Client: A tyrosine stands out at my site, on a strand of a DUF6314 domain-containing protein from Pseudonocardiaceae.

The target sequence is: MHNPPSDDEARLFAALPGEWTITRTLPGLGRMTGSARFRPGGPDLLHYREDGKLTLDGGQVLDVYREYHYRLEPGLIRICFAEPGPPRTLHVLRLNQAAASDVHLCGRDTYAGHYEFPDDDRFTVRMRVTGPAKDYSIETTYERAR

The starting minibinder is: MKLNLPAKISPYSKDGRITATYTPIEVDDDNVKFKVIDYDENGKPIEEKIVTEPKDKVTIKLI

Folding the sequences together gives this model.
């Protein structure tokens, strides 16, 4: 039996727009601080951009950024890479008790994500990246800037 | 320092095709070293090379 679309994903999607501060830990690599923003890109579409400073364990500092497109669909939020051409999905979020998990396969690498949205002003993403030359965990905390 | 980041930079042609990938592999006090793969119009790799850029002239795209 197909359930009707959940309001939880639509409520989350409506609450995401705005400015966020981010703190990211990449054990064995470094730490990042910066900002992220979700901006409307059209109907049921948010453009996500983050910018920050990644301080590596050796002390070097790199300027970094990342972009995604968040798309609201019935009963889910689809996070896509911000690329020309047909959308490629990173993760699909179906909320259960304000959390969601998904796995993305990219070549020989696996990106397993766990998302938690305890309220409208804070969320966390934990990513486990494994592959032939990769085995690390990334934890990101987002806090609403205003 | 060797880099093992979830990062890749892909410049695009005007028609939206990837023309290269830049993967950061090493960083020191002044520079970032990239492995660069160039692609032809059919998406097949043509060439692989090492390119070094000053850190203050680049912004690294994370995956």
């Amino acid at each position: 039996m197909h359930n009707p679309p959940s309001d939880d994903e639509a409520r989350l999607f409506a609450a995401l727009p705005g400015e966020w501060t981010i703190t990211r830990t990449l054990p064995g690599l470094g730490r990042m601080t910066g900002s992220a923003r979700f901006r409307p890109g059209g109907p049921d579409l948010l453009h996500y951009r983050e910018d920050g400073k990644l301080t590596l364990d050796g002390g070097q500092v790199l300027d970094v950024y990342r972009e995604y497109h968040y798309r609201l669909e019935p009963g889910l939020i689809r996070i896509c890479f911000a690329e020309p051409g047909p959308p490629r999905t990173l993760h699909v979020l179906r909320l259960n008790q304000a959390a969601a998990s998904d796995v993305h396969l990219c070549g020989r690498d696996t990106y397993a994500g766990h998302y938690e949205f305890p309220d409208d002003d804070r969320f966390t993403v934990r990513m486990r990246v494994t592959g032939p030359a990769k085995d690390y965990s990334i934890e990101t905390t987002y806090e609403r800037a205003r | 320092m060797k880099l093992n980041l979830p990062a890749k930079i892909s410049p695009y042609s005007k028609d939206g095709r990837i023309t290269a990938t830049y993967t950061p592999i090493e960083v020191d006090d002044d520079n970032v070293k990239f492995k660069v793969i160039d692609y032809d119009e059919n998406g097949k790799p043509i060439e692989e090379k090492i390119v070094t850029e000053p850190k203050d002239k680049v912004t690294i795209k994370l995956i």

How do they meet?

Consultant: That tyrosine is the target's Tyr65. The binder's tail, Thr59 to Ile63, runs alongside it, making backbone hydrogen bonds to target Asp63 and Tyr65. At the binder's other end, Met1, Leu3 and Leu5 cover target Leu56 and Leu54. All structures and outcomes here are computed, with no experiment behind them.

Client: Each step mutates the baseline, the best binder so far. Does Gly16 to Pro with Ile60 to Leu make the association less stable?

Consultant: Yes, far less stable by prediction, with no reliable placement of the binder. Gly16 only grazed target Pro84, while Ile60 bonded through its backbone to target Asp63 and Tyr65. Proline may strain the loop, or leucine may favor an extended tail less.

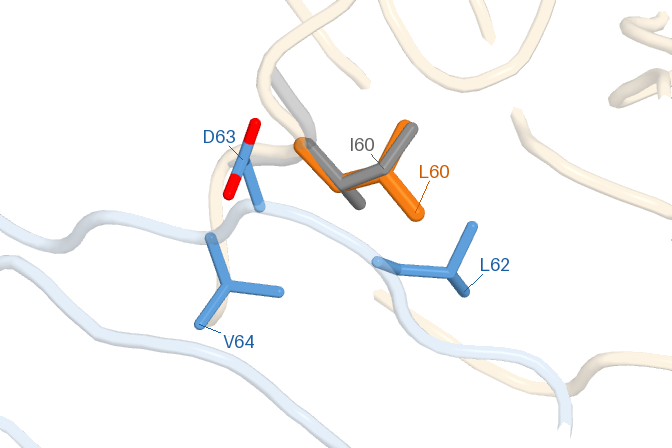
Ile60 to Leu near target Leu62, Asp63 and Val64, with the old side chain gray, the new one orange and target residues blue. In every panel, a dashed line is a polar contact in that particular model; the discussion ignores those that don't recur across predictions.

Client: Up, down or flat: binding after Leu5 to Trp and Pro6 to Ile?

Consultant: Down, in the prediction. Leu5 lay against target Leu54, whereas the larger tryptophan reaches target Leu26, Leu29 and Tyr136. Ile6 loses proline's contact with that tyrosine. The new hydrophobic contacts apparently don't repay the losses.

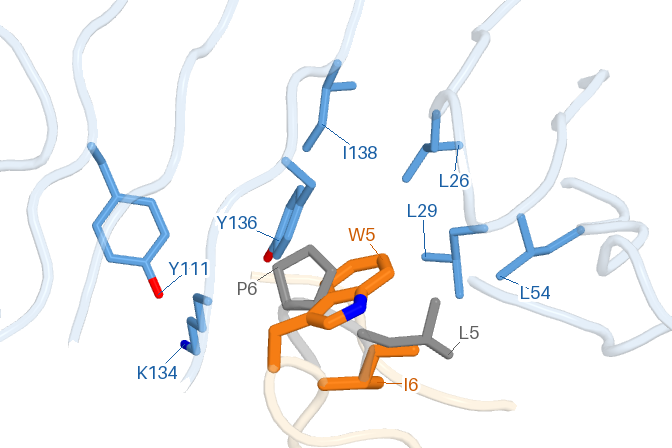
Leu5 to Trp and Pro6 to Ile near target Leu26, Leu29, Leu54 and Tyr136.

Client: What would you anticipate from Ile9 to Glu?

Consultant: A predicted decline. Neither side chain holds a contact from this strand position. Binder Lys8 gains a salt bridge to target Glu83 but nears the like-charged target Arg88, while binder Met1 and Leu3 leave target Leu56 and binder Tyr12 leaves target Pro84. The cost seems indirect.

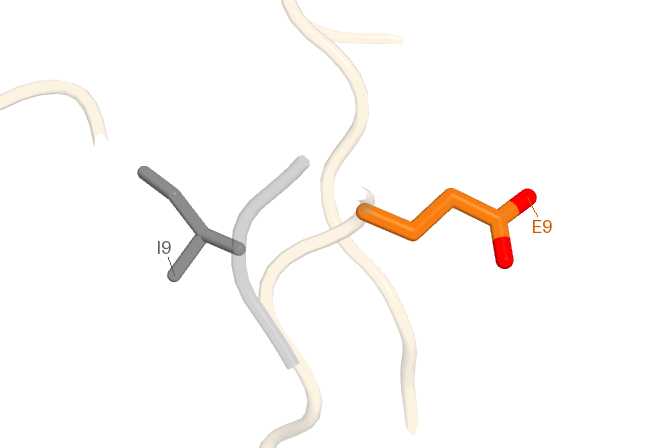
Ile9 to Glu, with no target residue close enough to draw.

Client: Does Leu62 to Met leave binding intact?

Consultant: Yes, predicted binding is essentially untouched, and the baseline stays. Methionine keeps the backbone bond to target Tyr65 and the contact with target Val64, though contact with target Arg66 lapses, as does binder Ile63's bond to target Tyr68. A similar-sized hydrophobic side chain seems adequate.

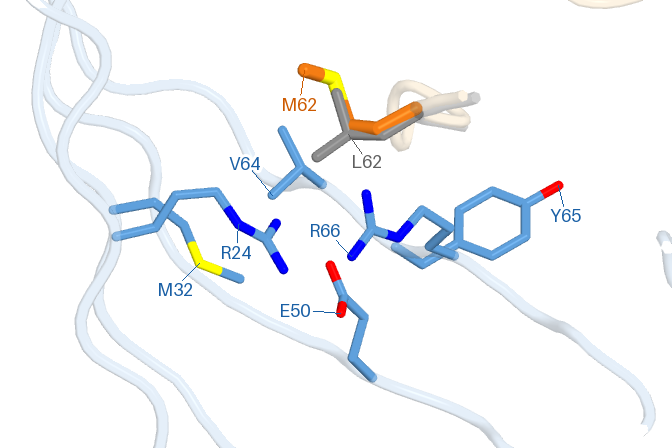
Leu62 to Met near target Val64, Tyr65 and Arg66.

Client: Would Val58 to His with Lys61 to Ala be preferred over the baseline?

Consultant: No, the baseline is predicted to bind far better, and the variant finds no dependable pose. Val58 only brushed target Asp63, but Lys61 lay against target Tyr65. Alanine is probably too short to cover that ring, though the histidine could also be responsible.

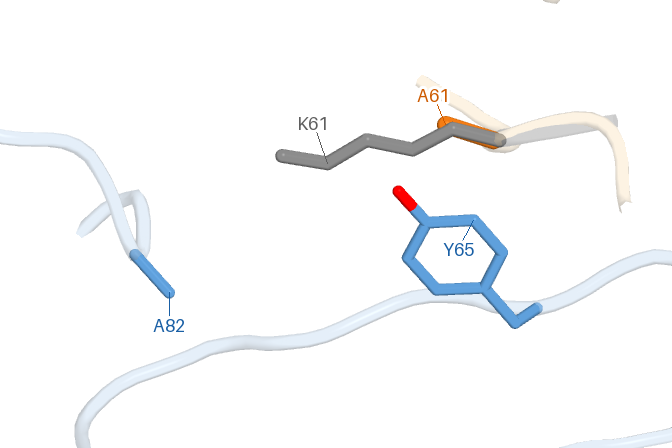
Lys61 to Ala near target Tyr65 and Ala82.

Client: Evaluate Pro6 to Ser with Tyr12 to Asp: better, worse or equivalent?

Consultant: A far worse binder by prediction, with its position uncertain. Binder Pro6 rested on target Tyr136, and binder Tyr12 on target Pro84. Both are proline–aromatic pairings, which small polar side chains would struggle to replace.

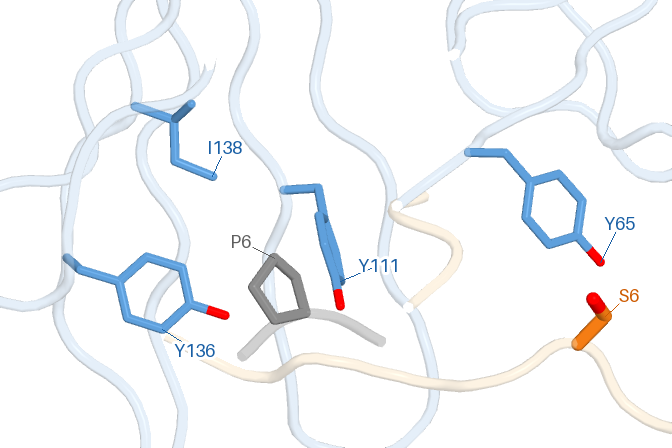
Pro6 to Ser, laid onto the earlier pose, near target Tyr111, Tyr136 and Ile138.

Client: Does Lys55 to Ile make the association less stable?

Consultant: No, the modelled association becomes more stable, and this is the new baseline. From its loop, lysine touched target Leu62, and isoleucine keeps that contact while adding target Gln60. A branched, uncharged side chain plausibly covers this patch better.

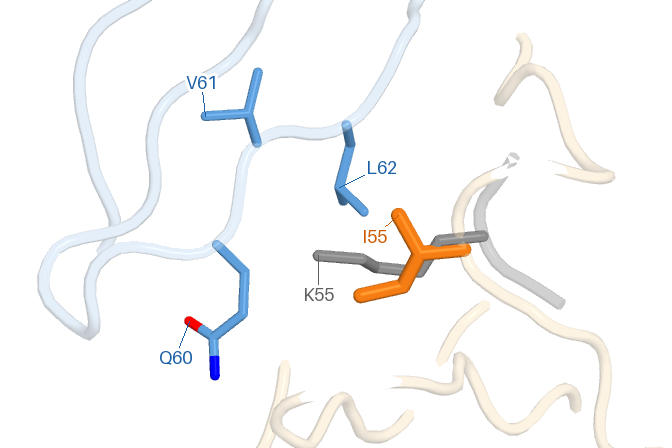
Lys55 to Ile near target Gln60, Val61 and Leu62.

Client: Up, down or flat after Ile9 to Glu with Val32 to Ile?

Consultant: Predicted binding goes down. Position 9 again holds no contact, Ile32 loses valine's faint touch on target Leu62, and binder Leu3 slips off target Leu56. That last loss may matter, but I can't assign it to either mutation.

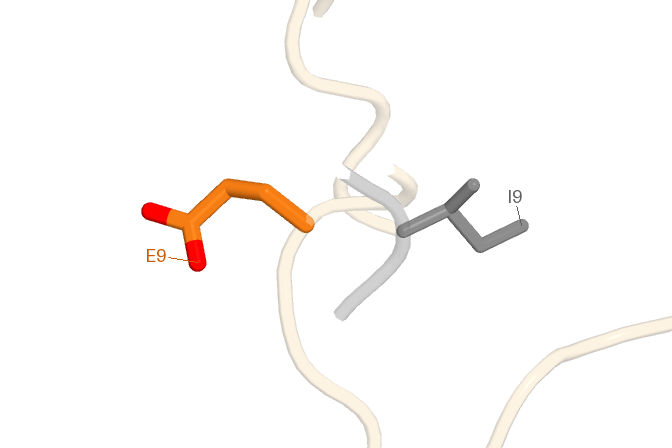
Ile9 to Glu, with no target residue within drawing range.

Client: What would you anticipate from Ile46 to Thr?

Consultant: Essentially no predicted change, so the baseline stands. Neither residue engages the target from this strand, and threonine keeps the branched shape that strands favor.

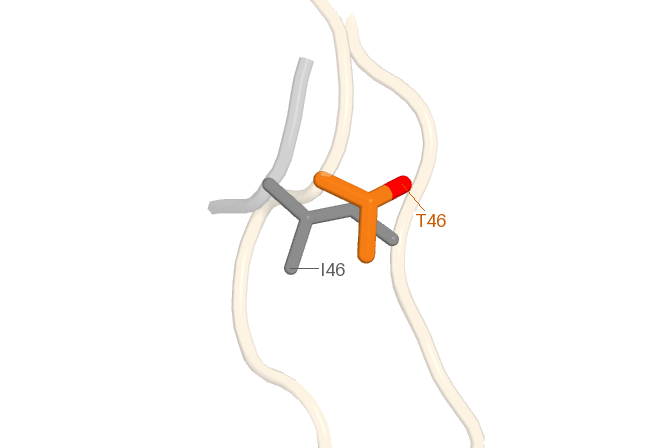
Ile46 to Thr, with no target residue near enough to show.

Client: Do Ile9 to Glu and Glu53 to Lys together leave binding intact?

Consultant: Yes, predicted binding improves, and both join the baseline. Glu9 now hydrogen-bonds to target Tyr65, a natural partner for a carboxylate. Binder Asn4 gains a bond to target Ala133's backbone, and binder Ile60 meets target Leu62. Position 53 holds no contact before or after. Since Glu9 featured in earlier declines, its value seems to depend on context, perhaps the charge change at 53.

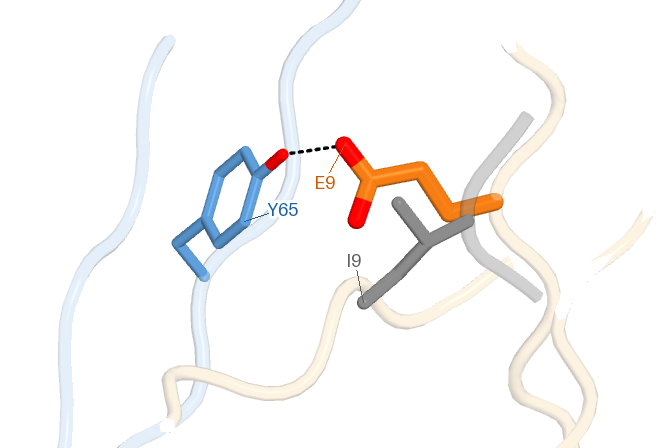
Ile9 to Glu beside target Tyr65.

Client: Would Thr23 to Ile with Ile50 to Thr be preferred?

Consultant: No, the baseline is predicted to bind far better. Neither strand position contacts the target in either form, yet binder Leu5, Tyr12 and Ile60 lose target Leu54, Pro84 and Leu62, respectively. The mutations may disturb how the binder's sheet supports its interface.

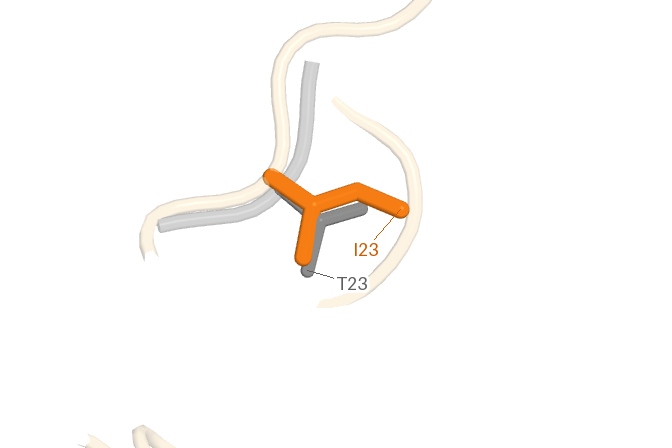
Thr23 to Ile, with no target residue close enough to draw.

Client: Evaluate Glu9 to Met with Leu62 to Ile.

Consultant: A far worse binder, as modelled. Methionine drops the hydrogen bond to target Tyr65, and binder Asn4's bond to target Ala133 goes too. Ile62 keeps leucine's contacts with target Val64, Tyr65 and Arg66. That points toward position 9, without clearing the isoleucine.

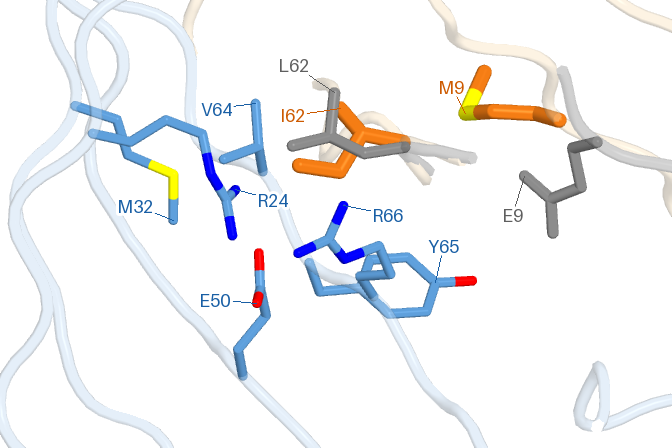
Leu62 to Ile and Glu9 to Met near target Val64, Tyr65 and Arg66.

Client: Does Val27 to Leu with Thr59 to Met make the association less stable?

Consultant: Yes, far less stable in the model, and the binder shifts. Thr59 nestled against target Asp63, Val64 and Tyr65, while methionine holds none of them. Position 27 trades target Leu56 and Gln60 for Val64, and binder Leu3, Tyr12 and Ile55 lose contacts. The longer side chains may not fit the original arrangement.

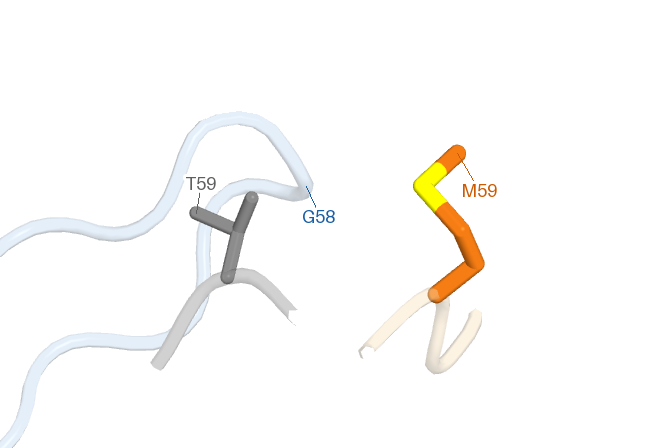
Thr59 to Met near target Gly58, with the old binder laid onto the new pose.

Client: Up, down or flat after Asn4 to Asp?

Consultant: Flat, by prediction, so Asn4 stays. Aspartate lacks the amide that can donate a hydrogen bond to target Ala133's backbone, and it leans on target Tyr136 instead. That bond appears dispensable.

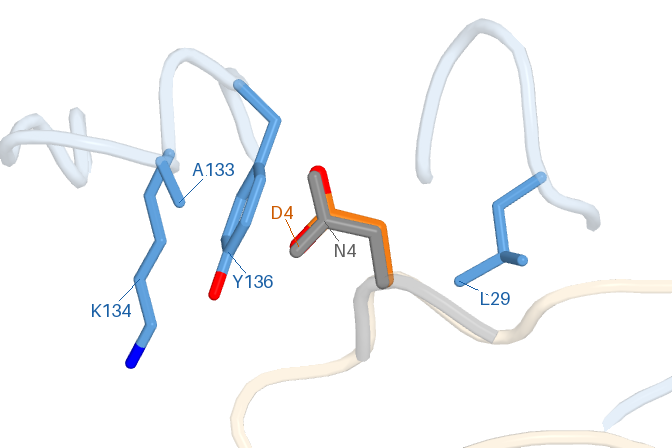
Asn4 to Asp near target Ala133, Lys134 and Tyr136.

Client: What would you anticipate from Leu5 to Val with Val27 to Leu?

Consultant: A large predicted decline. Val5 keeps target Leu54 and adds target Leu29, and Leu27 keeps target Leu56 and Gln60. However, binder Leu3, Asn4 and Tyr12 lose target Leu56, Ala133 and Pro84, respectively. Even modest changes in shape may unsettle neighboring contacts.

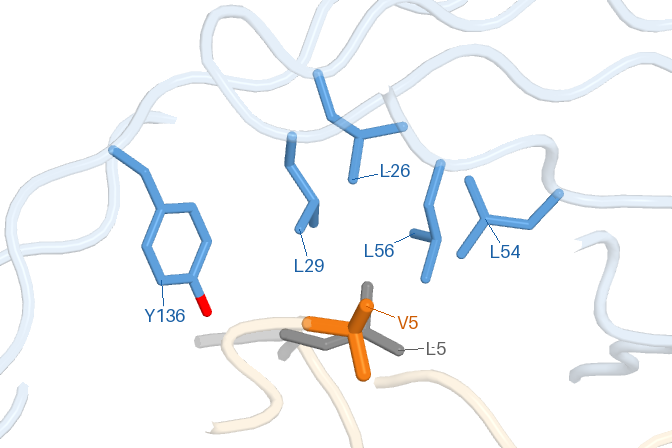
Leu5 to Val near target Leu29, Leu54 and Leu56.

Client: Do Ser10 to Thr and Pro11 to Lys leave binding intact?

Consultant: Yes, predicted binding improves, and both enter the baseline. The contacts don't explain it: neither position engages the target, and binder Val27 even loses target Leu56. Threonine favors strands and removing proline restores a backbone NH, so the strand carrying binder Glu9 and Tyr12 may be steadier.

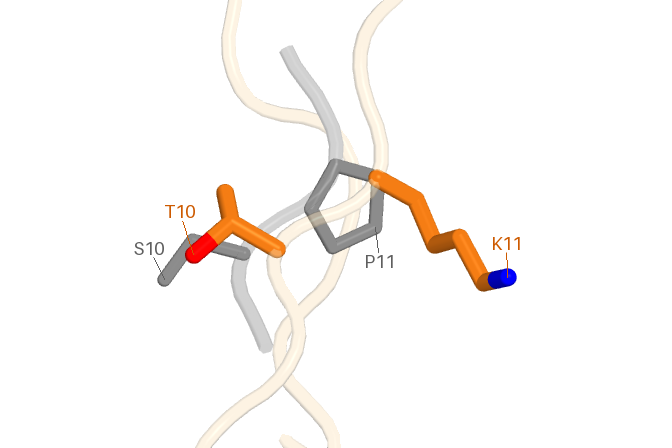
Ser10 to Thr and Pro11 to Lys, with no target residue near enough to show.

Client: Would Val27 to Arg with Ile60 to Val be preferred?

Consultant: No, the baseline is predicted to bind far better, and the variant can't be placed reliably. Val27 touched target Gln60, where arginine adds bulk and charge. Ile60 rested against target Leu62 while bonding to target Asp63 and Tyr65, and valine offers less hydrophobic surface. Either could be the cause.

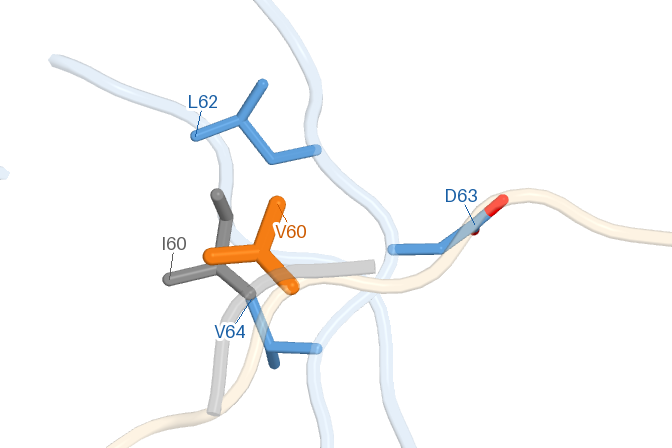
Ile60 to Val near target Leu62, Asp63 and Val64.

Client: Evaluate Pro6 to Tyr with Ile60 to Lys.

Consultant: A far worse binder by prediction, with no trustworthy pose. Pro6 fitted against target Tyr136 and Ile138, where tyrosine may be too bulky. Lys60 would bring a charge beside target Leu62 and might loosen the backbone pairing.

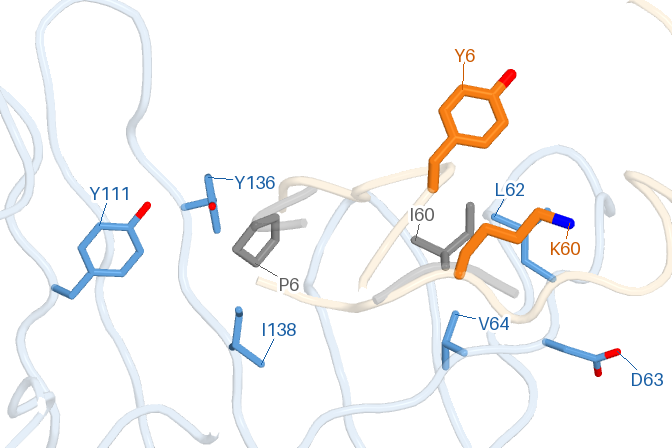
Ile60 to Lys and Pro6 to Tyr near target Leu62, Asp63, Tyr136 and Ile138.

Client: Does Leu62 to Met make the association less stable on this baseline?

Consultant: No, predicted stability is about the same, so leucine stays. Methionine preserves the contacts with target Val64 and Arg66 and the backbone bond to target Tyr65, again suggesting that either side chain fits.

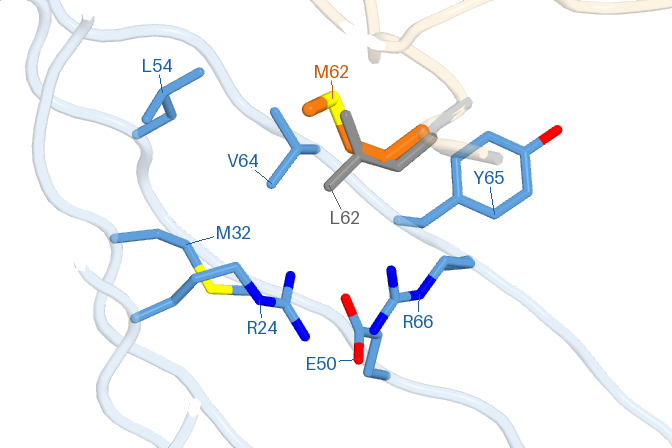
Leu62 to Met near target Met32, Val64, Tyr65 and Arg66.

Client: Which design comes out best?

Consultant: The one carrying Lys55 to Ile, Ile9 to Glu, Glu53 to Lys, Ser10 to Thr and Pro11 to Lys. It is predicted to bind far better than the start, with a confidently modelled interface.

Its sequence is: MKLNLPAKETKYSKDGRITATYTPIEVDDDNVKFKVIDYDENGKPIEEKIVTKPIDKVTIKLI

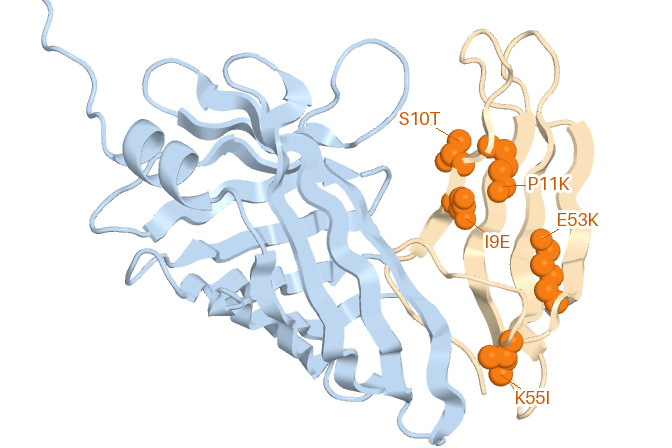
The whole final complex, with the target pale blue, the binder pale orange and side chains that differ from the start as orange spheres.

Client: What does this target want from a binder?

Consultant: The predictions favor an extended tail whose backbone pairs with target Asp63 and Tyr65, with Thr59, Ile60, Lys61 and either Leu or Met at binder position 62. Binder Ile63 anchors the end at target Arg66, Tyr68 and Tyr111. They also favor hydrophobic cover: binder Ile55 over target Gln60 and Leu62, Met1, Leu3 and Leu5 over target Leu56 and Leu54, Pro6 against target Tyr136 and Ile138, and Tyr12 against target Pro84. Binder Glu9 can hydrogen-bond to target Tyr65, but features in an improvement only alongside Lys53.

They disfavor resizing binder Leu5, enlarging Val27, and replacing Pro6 or Ile60, though all those mutations came in pairs, leaving individual blame uncertain. Binder strand positions away from the target deserve care too, since changes there can move predicted binding either way.